Point mutations in an antibody Fv modelled against a DUF3052 domain-containing protein

The target, a DUF3052 domain-containing protein from Actinomycetes, is represented by this sequence: MGLVSMADPTPSAPQARKLGLKPGLRLAVINQPAGWSFAEAPVDLELVNEGPADVILAFFTTMAEVADRYPVLGERIRPAGGLWIAWPRRAAGHRSDIDGDVLRELILPTGLVDNKNAAIDEDWSGLRFVWRLNQR

The starting Fv has these heavy and light variable domains: VH: QITLKESGPTLVKPTQTLTLTCTFSGFSLSTTGLYISWIRQPPGKALEWLASIFSNDDKFNNPSLKSRLTVTKDTSKNQVVLTMTNMDPVDTATYYCARRSFDGRDNEIKAIWGQGTLVTVSS VL: DIQMTQSPSSLSTSVGDRVTITCRASQDDLSIVAWYQQKPGKAPKLLIYADDKLESGVASRFSGSGSGTDFTFTISSLQPEDVATYFCQQYSGNLYTFGQGTKLEIK

The predicted pose of the binder on its target:
Amino acid sequence: MGLVSMADPTPSAPQARKLGLKPGLRLAVINQPAGWSFAEAPVDLELVNEGPADVILAFFTTMAEVADRYPVLGERIRPAGGLWIAWPRRAAGHRSDIDGDVLRELILPTGLVDNKNAAIDEDWSGLRFVWRLNQR
Amino acid sequence: QITLKESGPTLVKPTQTLTLTCTFSGFSLSTTGLYISWIRQPPGKALEWLASIFSNDDKFNNPSLKSRLTVTKDTSKNQVVLTMTNMDPVDTATYYCARRSFDGRDNEIKAIWGQGTLVTVSS
Amino acid sequence: DIQMTQSPSSLSTSVGDRVTITCRASQDDLSIVAWYQQKPGKAPKLLIYADDKLESGVASRFSGSGSGTDFTFTISSLQPEDVATYFCQQYSGNLYTFGQGTKLEIK
């Protein structure tokens, strides 16, 4: 049985708003954890498995996975999309070799830049990357 | 206590190059995840971002000014330096440096500003 | 290019009143917004970051909301010490853009 992924809705902002989910956008979810689901099912979005996306939510538990996959995911969000990298939330007692500082050191040299951090839910931390304006 | 202090000339002549230094205390520039930015504010006008430098030496410049700006850092002196060429009276402003960093747990952005230094560009 | 249009440019109201200041981005690029308070002769002070998060040590009467292109800053009950100019700031990609400011005064 997969992990319980339903977040308590008491966080200050709706999950869809945190992630920038709006009607008409193309959404990709990468490595969705077993049993995980959005706190509220997103509606009026185009779910895409491959190709261009406006928002990508990618779940990782190791930096090795991030390093392997982020370059392709970054290309999918061109020119103006956002790549959310999600990892196990330390404030909830989880462990991981992923944190915001390590992500920035890895990713910033490529032309992606972080511009928002948020808890995705109780169990997952997130950091959003976008292309620099001069590389879109 | 973390502090930033801007230093440099308070008066420059048109066409001269401005060099400003931001000196830090209470933290090291070798700290990872650290952004240092230069921002200016002409008297009575809006703030304008000039340039930023990240802990790994990656640099970001305001596109409208990018040919005029150079930002560098010297970790041994705990300083970030802004150079702006071909100064003009419209560049008269208070110049600030600011630190933005992320904590290691939930990546909250924190901002600490220097006091600012007024630079007047006049014959 | 992305522009931030802040309104109103000035506002005069009474102690205890609710104050609302808005910023509108020229396009929705998944940017985030911060709000600053600036008193004469002082550097800007961060109040709200990441659209709606209150900076440590900032009074709870200050709040931010909004998404997309429309962002709002609110003072729930104006206090005398809140007389200042307020700026929104957008961060998108590697570019910072500031609103032109709202000068807040007490009648």

The site on the target spans helices, strands and loops. It includes basic residues (R17, K22, R89, R90, R104, K116, R128, R132), acidic ones (D101, E105, D114), the amides N115 and N117, and nonpolar residues such as L108, P109 and V113. Binder residues are marked HC for the heavy chain or LC for the light chain, and unmarked residues belong to the target. Numbering runs sequentially along each chain and follows no antibody scheme. All structures and binding effects described here are computed, not measured. Each trial mutates the working design, which is the best design so far, and is compared with it.

Trial 1 changes N to G at HC position 107, in CDR-H3. The starting design has no reliable placement on the target, so the asparagine's contacts are unknown. With this mutation, predicted binding comes out about equal to that of the working design. The variant cannot be placed reliably either, which leaves no structural account of what removing the side chain does. The asparagine stays.

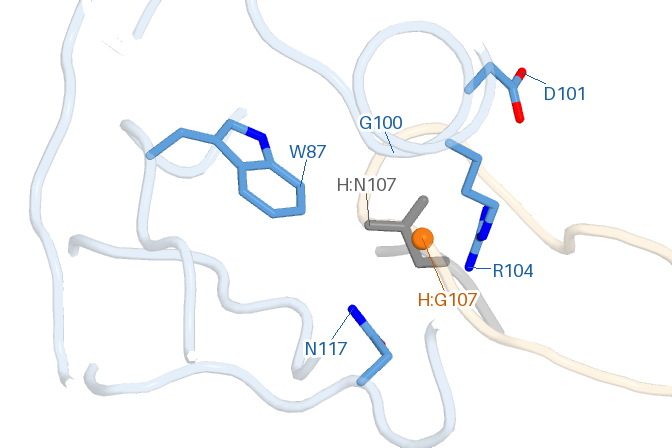
N to G at HC position 107, with the old side chain in gray, the new residue in orange, and target residues W87, G100, D101, R104 and N117 in blue. Only one of the repeated predictions is pictured each time, with dashes for its possible hydrogen bonds; the text counts only contacts that most of the models share.

Trial 2 changes Y to L at HC position 35, in CDR-H1, where the tyrosine's partners are likewise undefined. Following this mutation, the binder is expected to hold the target about as tightly as before. The leucine, which is nonpolar and lacks the ring and hydroxyl, forms no consistent contact with the target. The mutation is not carried forward.

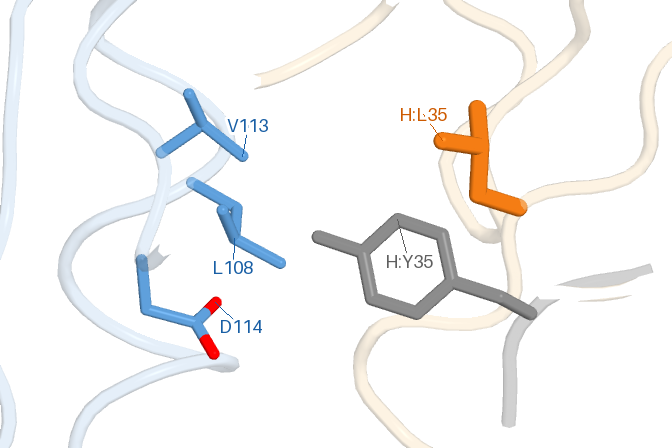
Y to L at HC position 35, shown with target residues L108, V113 and D114.

Trial 3 changes D to S at LC position 28, in CDR-L1, replacing an aspartate whose contacts cannot be assigned. Incorporating the serine is predicted to reduce affinity, and the aspartate is kept. Losing a negative charge may be costly against a site with so many basic residues, but the variant's position is too uncertain to confirm this.

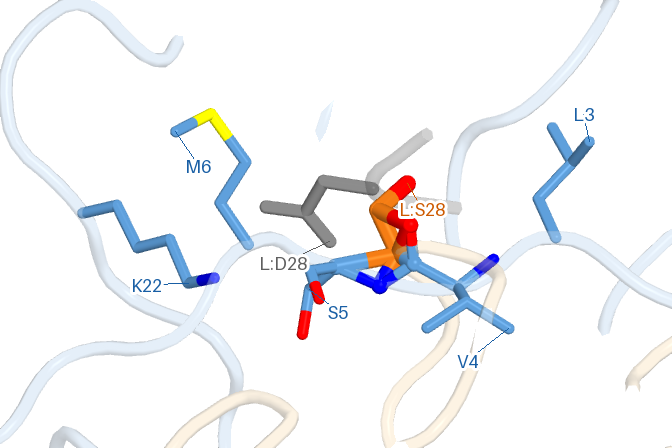
D to S at LC position 28, shown with target residues L3, V4, S5, M6 and K22.

Trial 4 changes D to W at HC position 106, in CDR-H3. This aspartate also has no defined partners in the starting design. In the prediction, the mutation seems to hurt binding, and it is set aside. It trades a small charged group for a bulky aromatic one, and without a dependable model of the complex the effects of charge and size cannot be separated.

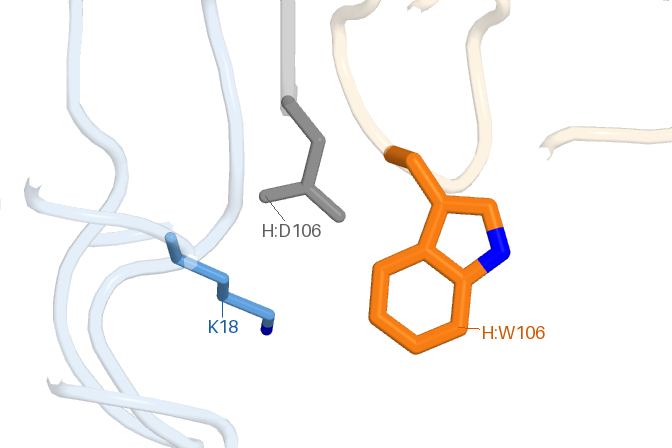
D to W at HC position 106, with the old binder laid onto the new pose and target residue K18 drawn.

Trial 5 changes N to E at LC position 94, in CDR-L3, again with no contacts established for the old residue. The predicted effect on affinity is beneficial, and the variant becomes the working design. The binder now has a defined placement, in which the glutamate lies against R132 and hydrogen bonds to the backbone of L133. Its longer side chain probably helps it reach that backbone, and its negative charge suits the neighbouring arginine.

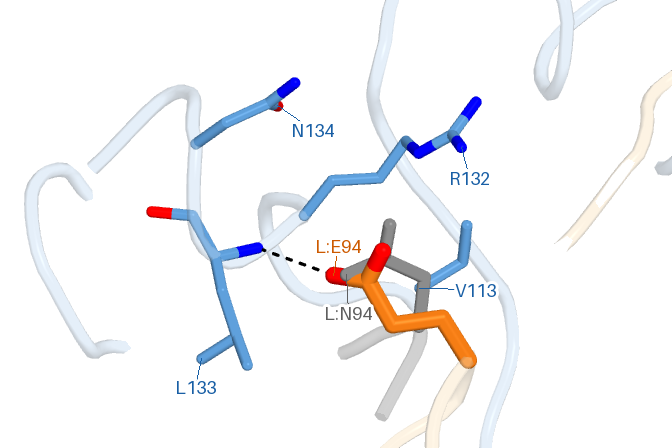
N to E at LC position 94, shown with target residues V113, R132, L133 and N134.

Trial 6 changes R to K at HC position 105, in CDR-H3, where the arginine only grazes R90 and A91. The expected result is that binding gets neither stronger nor weaker. The lysine has no lasting contact with the target. Elsewhere, hydrogen bonds form between the HC K59 backbone and R132 and between HC D106 and S125, while the HC G104 backbone loses its bond to R90. Exchanging one basic residue for another appears to matter little at so marginal a contact, and the working design stands.

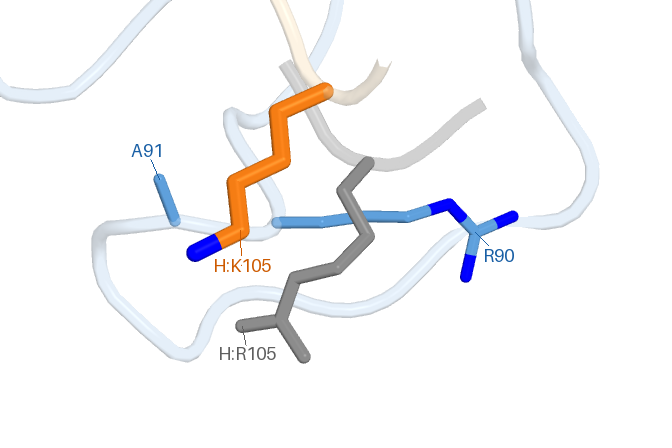
R to K at HC position 105, shown with target residues R90 and A91.

Trial 7 changes L to D at LC position 30, in CDR-L1, where the leucine makes slight contact with N115 and R128. With the aspartate, computed binding comes out about level with the working design. The new side chain forms a salt bridge with R128, and the HC K59 backbone gains a hydrogen bond to R132. However, LC D51 loses its salt bridge with K116, and the HC G104 backbone its bond to R90. These gains and losses plausibly cancel, and the leucine is retained.

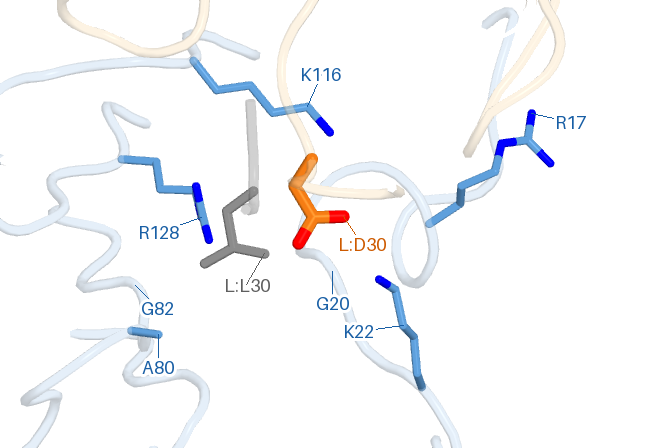
L to D at LC position 30, shown with target residues including R17, G20, K22, K116 and R128.

Trial 8 changes L to V at LC position 30, replacing the same leucine that brushes N115 and R128. Following this mutation, the binder is predicted to bind less tightly, so the valine is not adopted. The variant no longer settles into a reliable position. Since aspartate is tolerated here, shortening alone is an unlikely cause. Valine may fit poorly because it branches close to the backbone and offers R128 no charge in compensation.

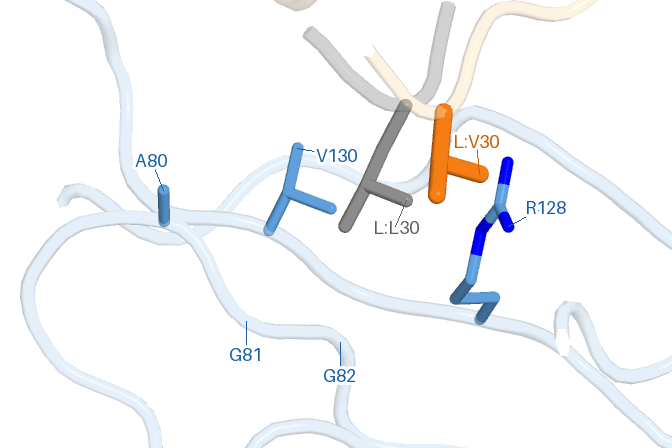
L to V at LC position 30, with the variant laid onto the earlier design's pose near target residues A80, G81, G82, R128 and V130.

Trial 9 changes G to D at HC position 33, in CDR-H1, where the glycine lightly touches D101 and E105. Incorporating the aspartate is expected to reduce affinity, and the glycine stays. The placement of the binder becomes uncertain, so no new contacts can be described. A reasonable inference is that the added carboxylate is repelled by these acidic target residues, although there may also be too little room for a side chain.

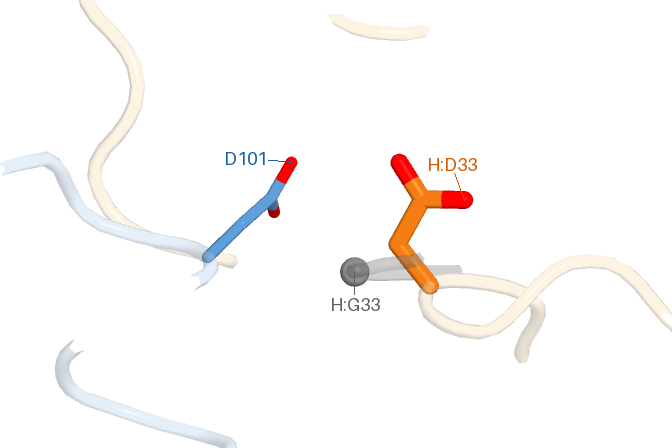
G to D at HC position 33, shown with target residue D101.

Trial 10 changes R to L at HC position 105, returning to the arginine that skims R90 and A91. This mutation seems not to matter for predicted binding and is not kept. The leucine makes only a glancing contact with A91. Arginine, lysine and leucine all fare alike, which suggests that this position lies at the edge of the interface and does not need a positive charge.

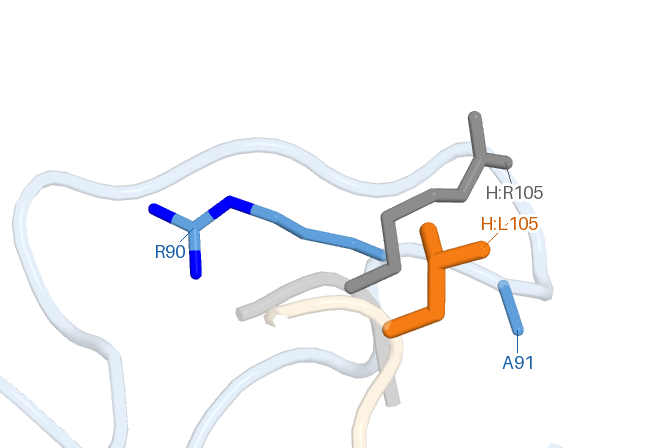
R to L at HC position 105, shown with target residues R90 and A91.

Trial 11 changes D to V at HC position 58, in CDR-H2, where the aspartate just reaches L108. The computed effect on affinity is strongly beneficial, and the valine joins LC E94 in the working design. It nestles against L108 and P109. Nearby, HC N56 now rests on E105 and hydrogen bonds to its backbone, and the HC K59 backbone bonds to R132. In exchange, HC F102 loses contact with G100, HC I109 with N117, and LC D51 gives up its salt bridge with K116. The gain probably comes from covering a nonpolar patch with a nonpolar side chain, in place of a carboxylate that is costly to remove from water.

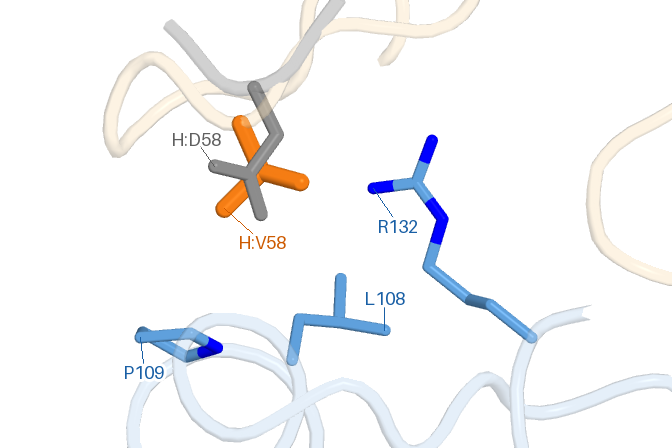
D to V at HC position 58, shown with target residues L108, P109 and R132.

Trial 12 changes I to D at LC position 32, in CDR-L1, where the isoleucine leans on K116. The predicted effect is that binding gets much stronger, and the mutation is carried forward. The aspartate sits against K116 and N117, forming a salt bridge with the former and a hydrogen bond to the backbone of the latter. Its own backbone hydrogen bonds to that of N115. Further away, the HC G33 backbone bonds to E105, and HC D106 contacts R90 and bonds to its backbone, while HC Y35 loses a hydrogen bond to D114. This strand of the target presents a positive charge and polar backbone groups, which aspartate can probably satisfy far better than isoleucine.

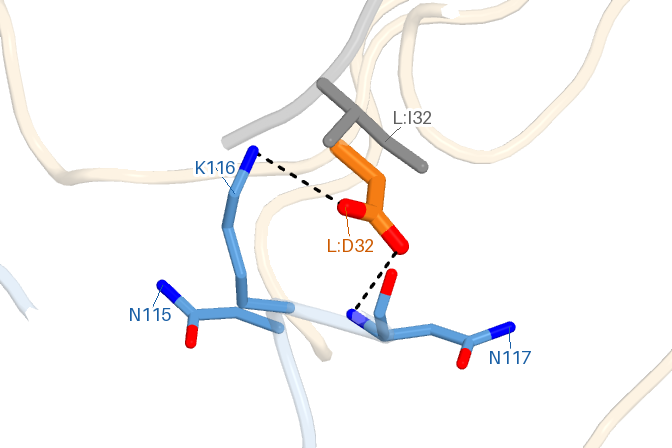
I to D at LC position 32, shown with target residues N115, K116 and N117.

Trial 13 changes Y to E at HC position 35, where the tyrosine now lies against R104. With the glutamate, modelled binding comes out about equal to that of the working design, which remains unchanged. The glutamate forms a salt bridge with R104, and HC T32 gains contact with D101 and V102. Against this, HC R100 comes close to the like-charged R104, HC F54 loses contact with E105, and hydrogen bonds disappear between the HC K59 backbone and R132 and between HC N107 and R104. As in trial 7, losses elsewhere appear to offset a new salt bridge.

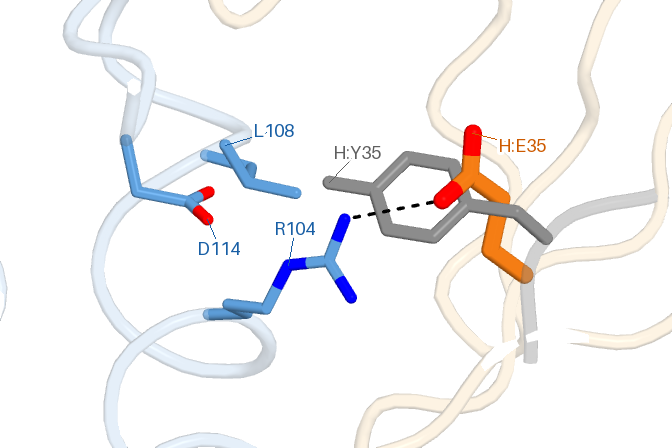
Y to E at HC position 35, shown with target residues R104, L108 and D114.

Trial 14 changes D to Q at LC position 29, in CDR-L1, where the aspartate's backbone hydrogen bonds to N115 and R128. Following this mutation, the binder is expected to bind less tightly, and the aspartate is kept. The glutamine's backbone retains the bond to N115 but not to R128. LC D32 also loses its close contact with N117, and HC N107 loses both its bond to R104 and its contact with L127. Because position 29 interacts through its backbone, the effect may be indirect, arising from loop shape or from the loss of negative charge near a basic surface.

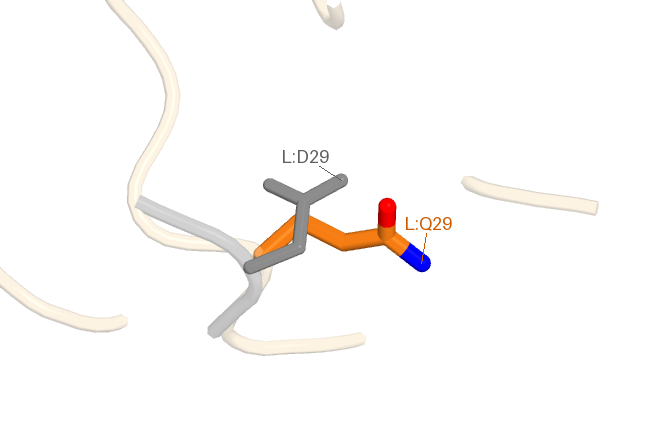
D to Q at LC position 29, with no target residue close enough to be drawn.

The best design overall is the one from trial 12, which is predicted to bind far better than the start and has a confidently modelled interface. It combines N to E at LC position 94, D to V at HC position 58, and I to D at LC position 32.

Its sequence is: VH: QITLKESGPTLVKPTQTLTLTCTFSGFSLSTTGLYISWIRQPPGKALEWLASIFSNDVKFNNPSLKSRLTVTKDTSKNQVVLTMTNMDPVDTATYYCARRSFDGRDNEIKAIWGQGTLVTVSS VL: DIQMTQSPSSLSTSVGDRVTITCRASQDDLSDVAWYQQKPGKAPKLLIYADDKLESGVASRFSGSGSGTDFTFTISSLQPEDVATYFCQQYSGELYTFGQGTKLEIK

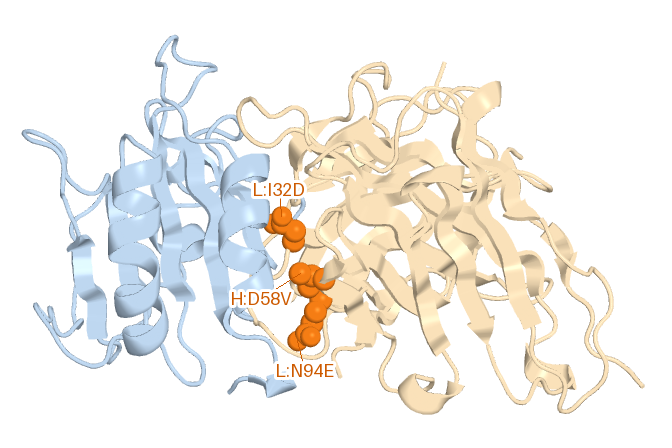
The whole final complex, with the target in pale blue, the binder in pale orange, and the side chains that differ from the start as orange spheres.

Against this target, the predictions favor side chains matched to each local patch. The largest gains come from a nonpolar valine at HC position 58, over L108 and P109, and an aspartate at LC position 32, beside K116 and its strand. A glutamate at LC position 94 also helps, and in the final model it forms a salt bridge with R132. The predictions further favor keeping LC D28, which pairs with K22, along with LC D29 near N115 and R128, and HC D106 against R89 and R90. HC Y35, HC F54, HC F102 and HC N107 gather around R104, although the trials do not show that any of them is essential.

The changes to avoid are those predicted to weaken binding: aspartate for the glycine at HC position 33, beside D101 and E105, valine at LC position 30, and the uncharged replacements tried at LC positions 28 and 29 and HC position 106. Negative charge is thus favored only in particular places, and adding it at LC position 30 or HC position 35 brings no predicted gain even though a salt bridge forms.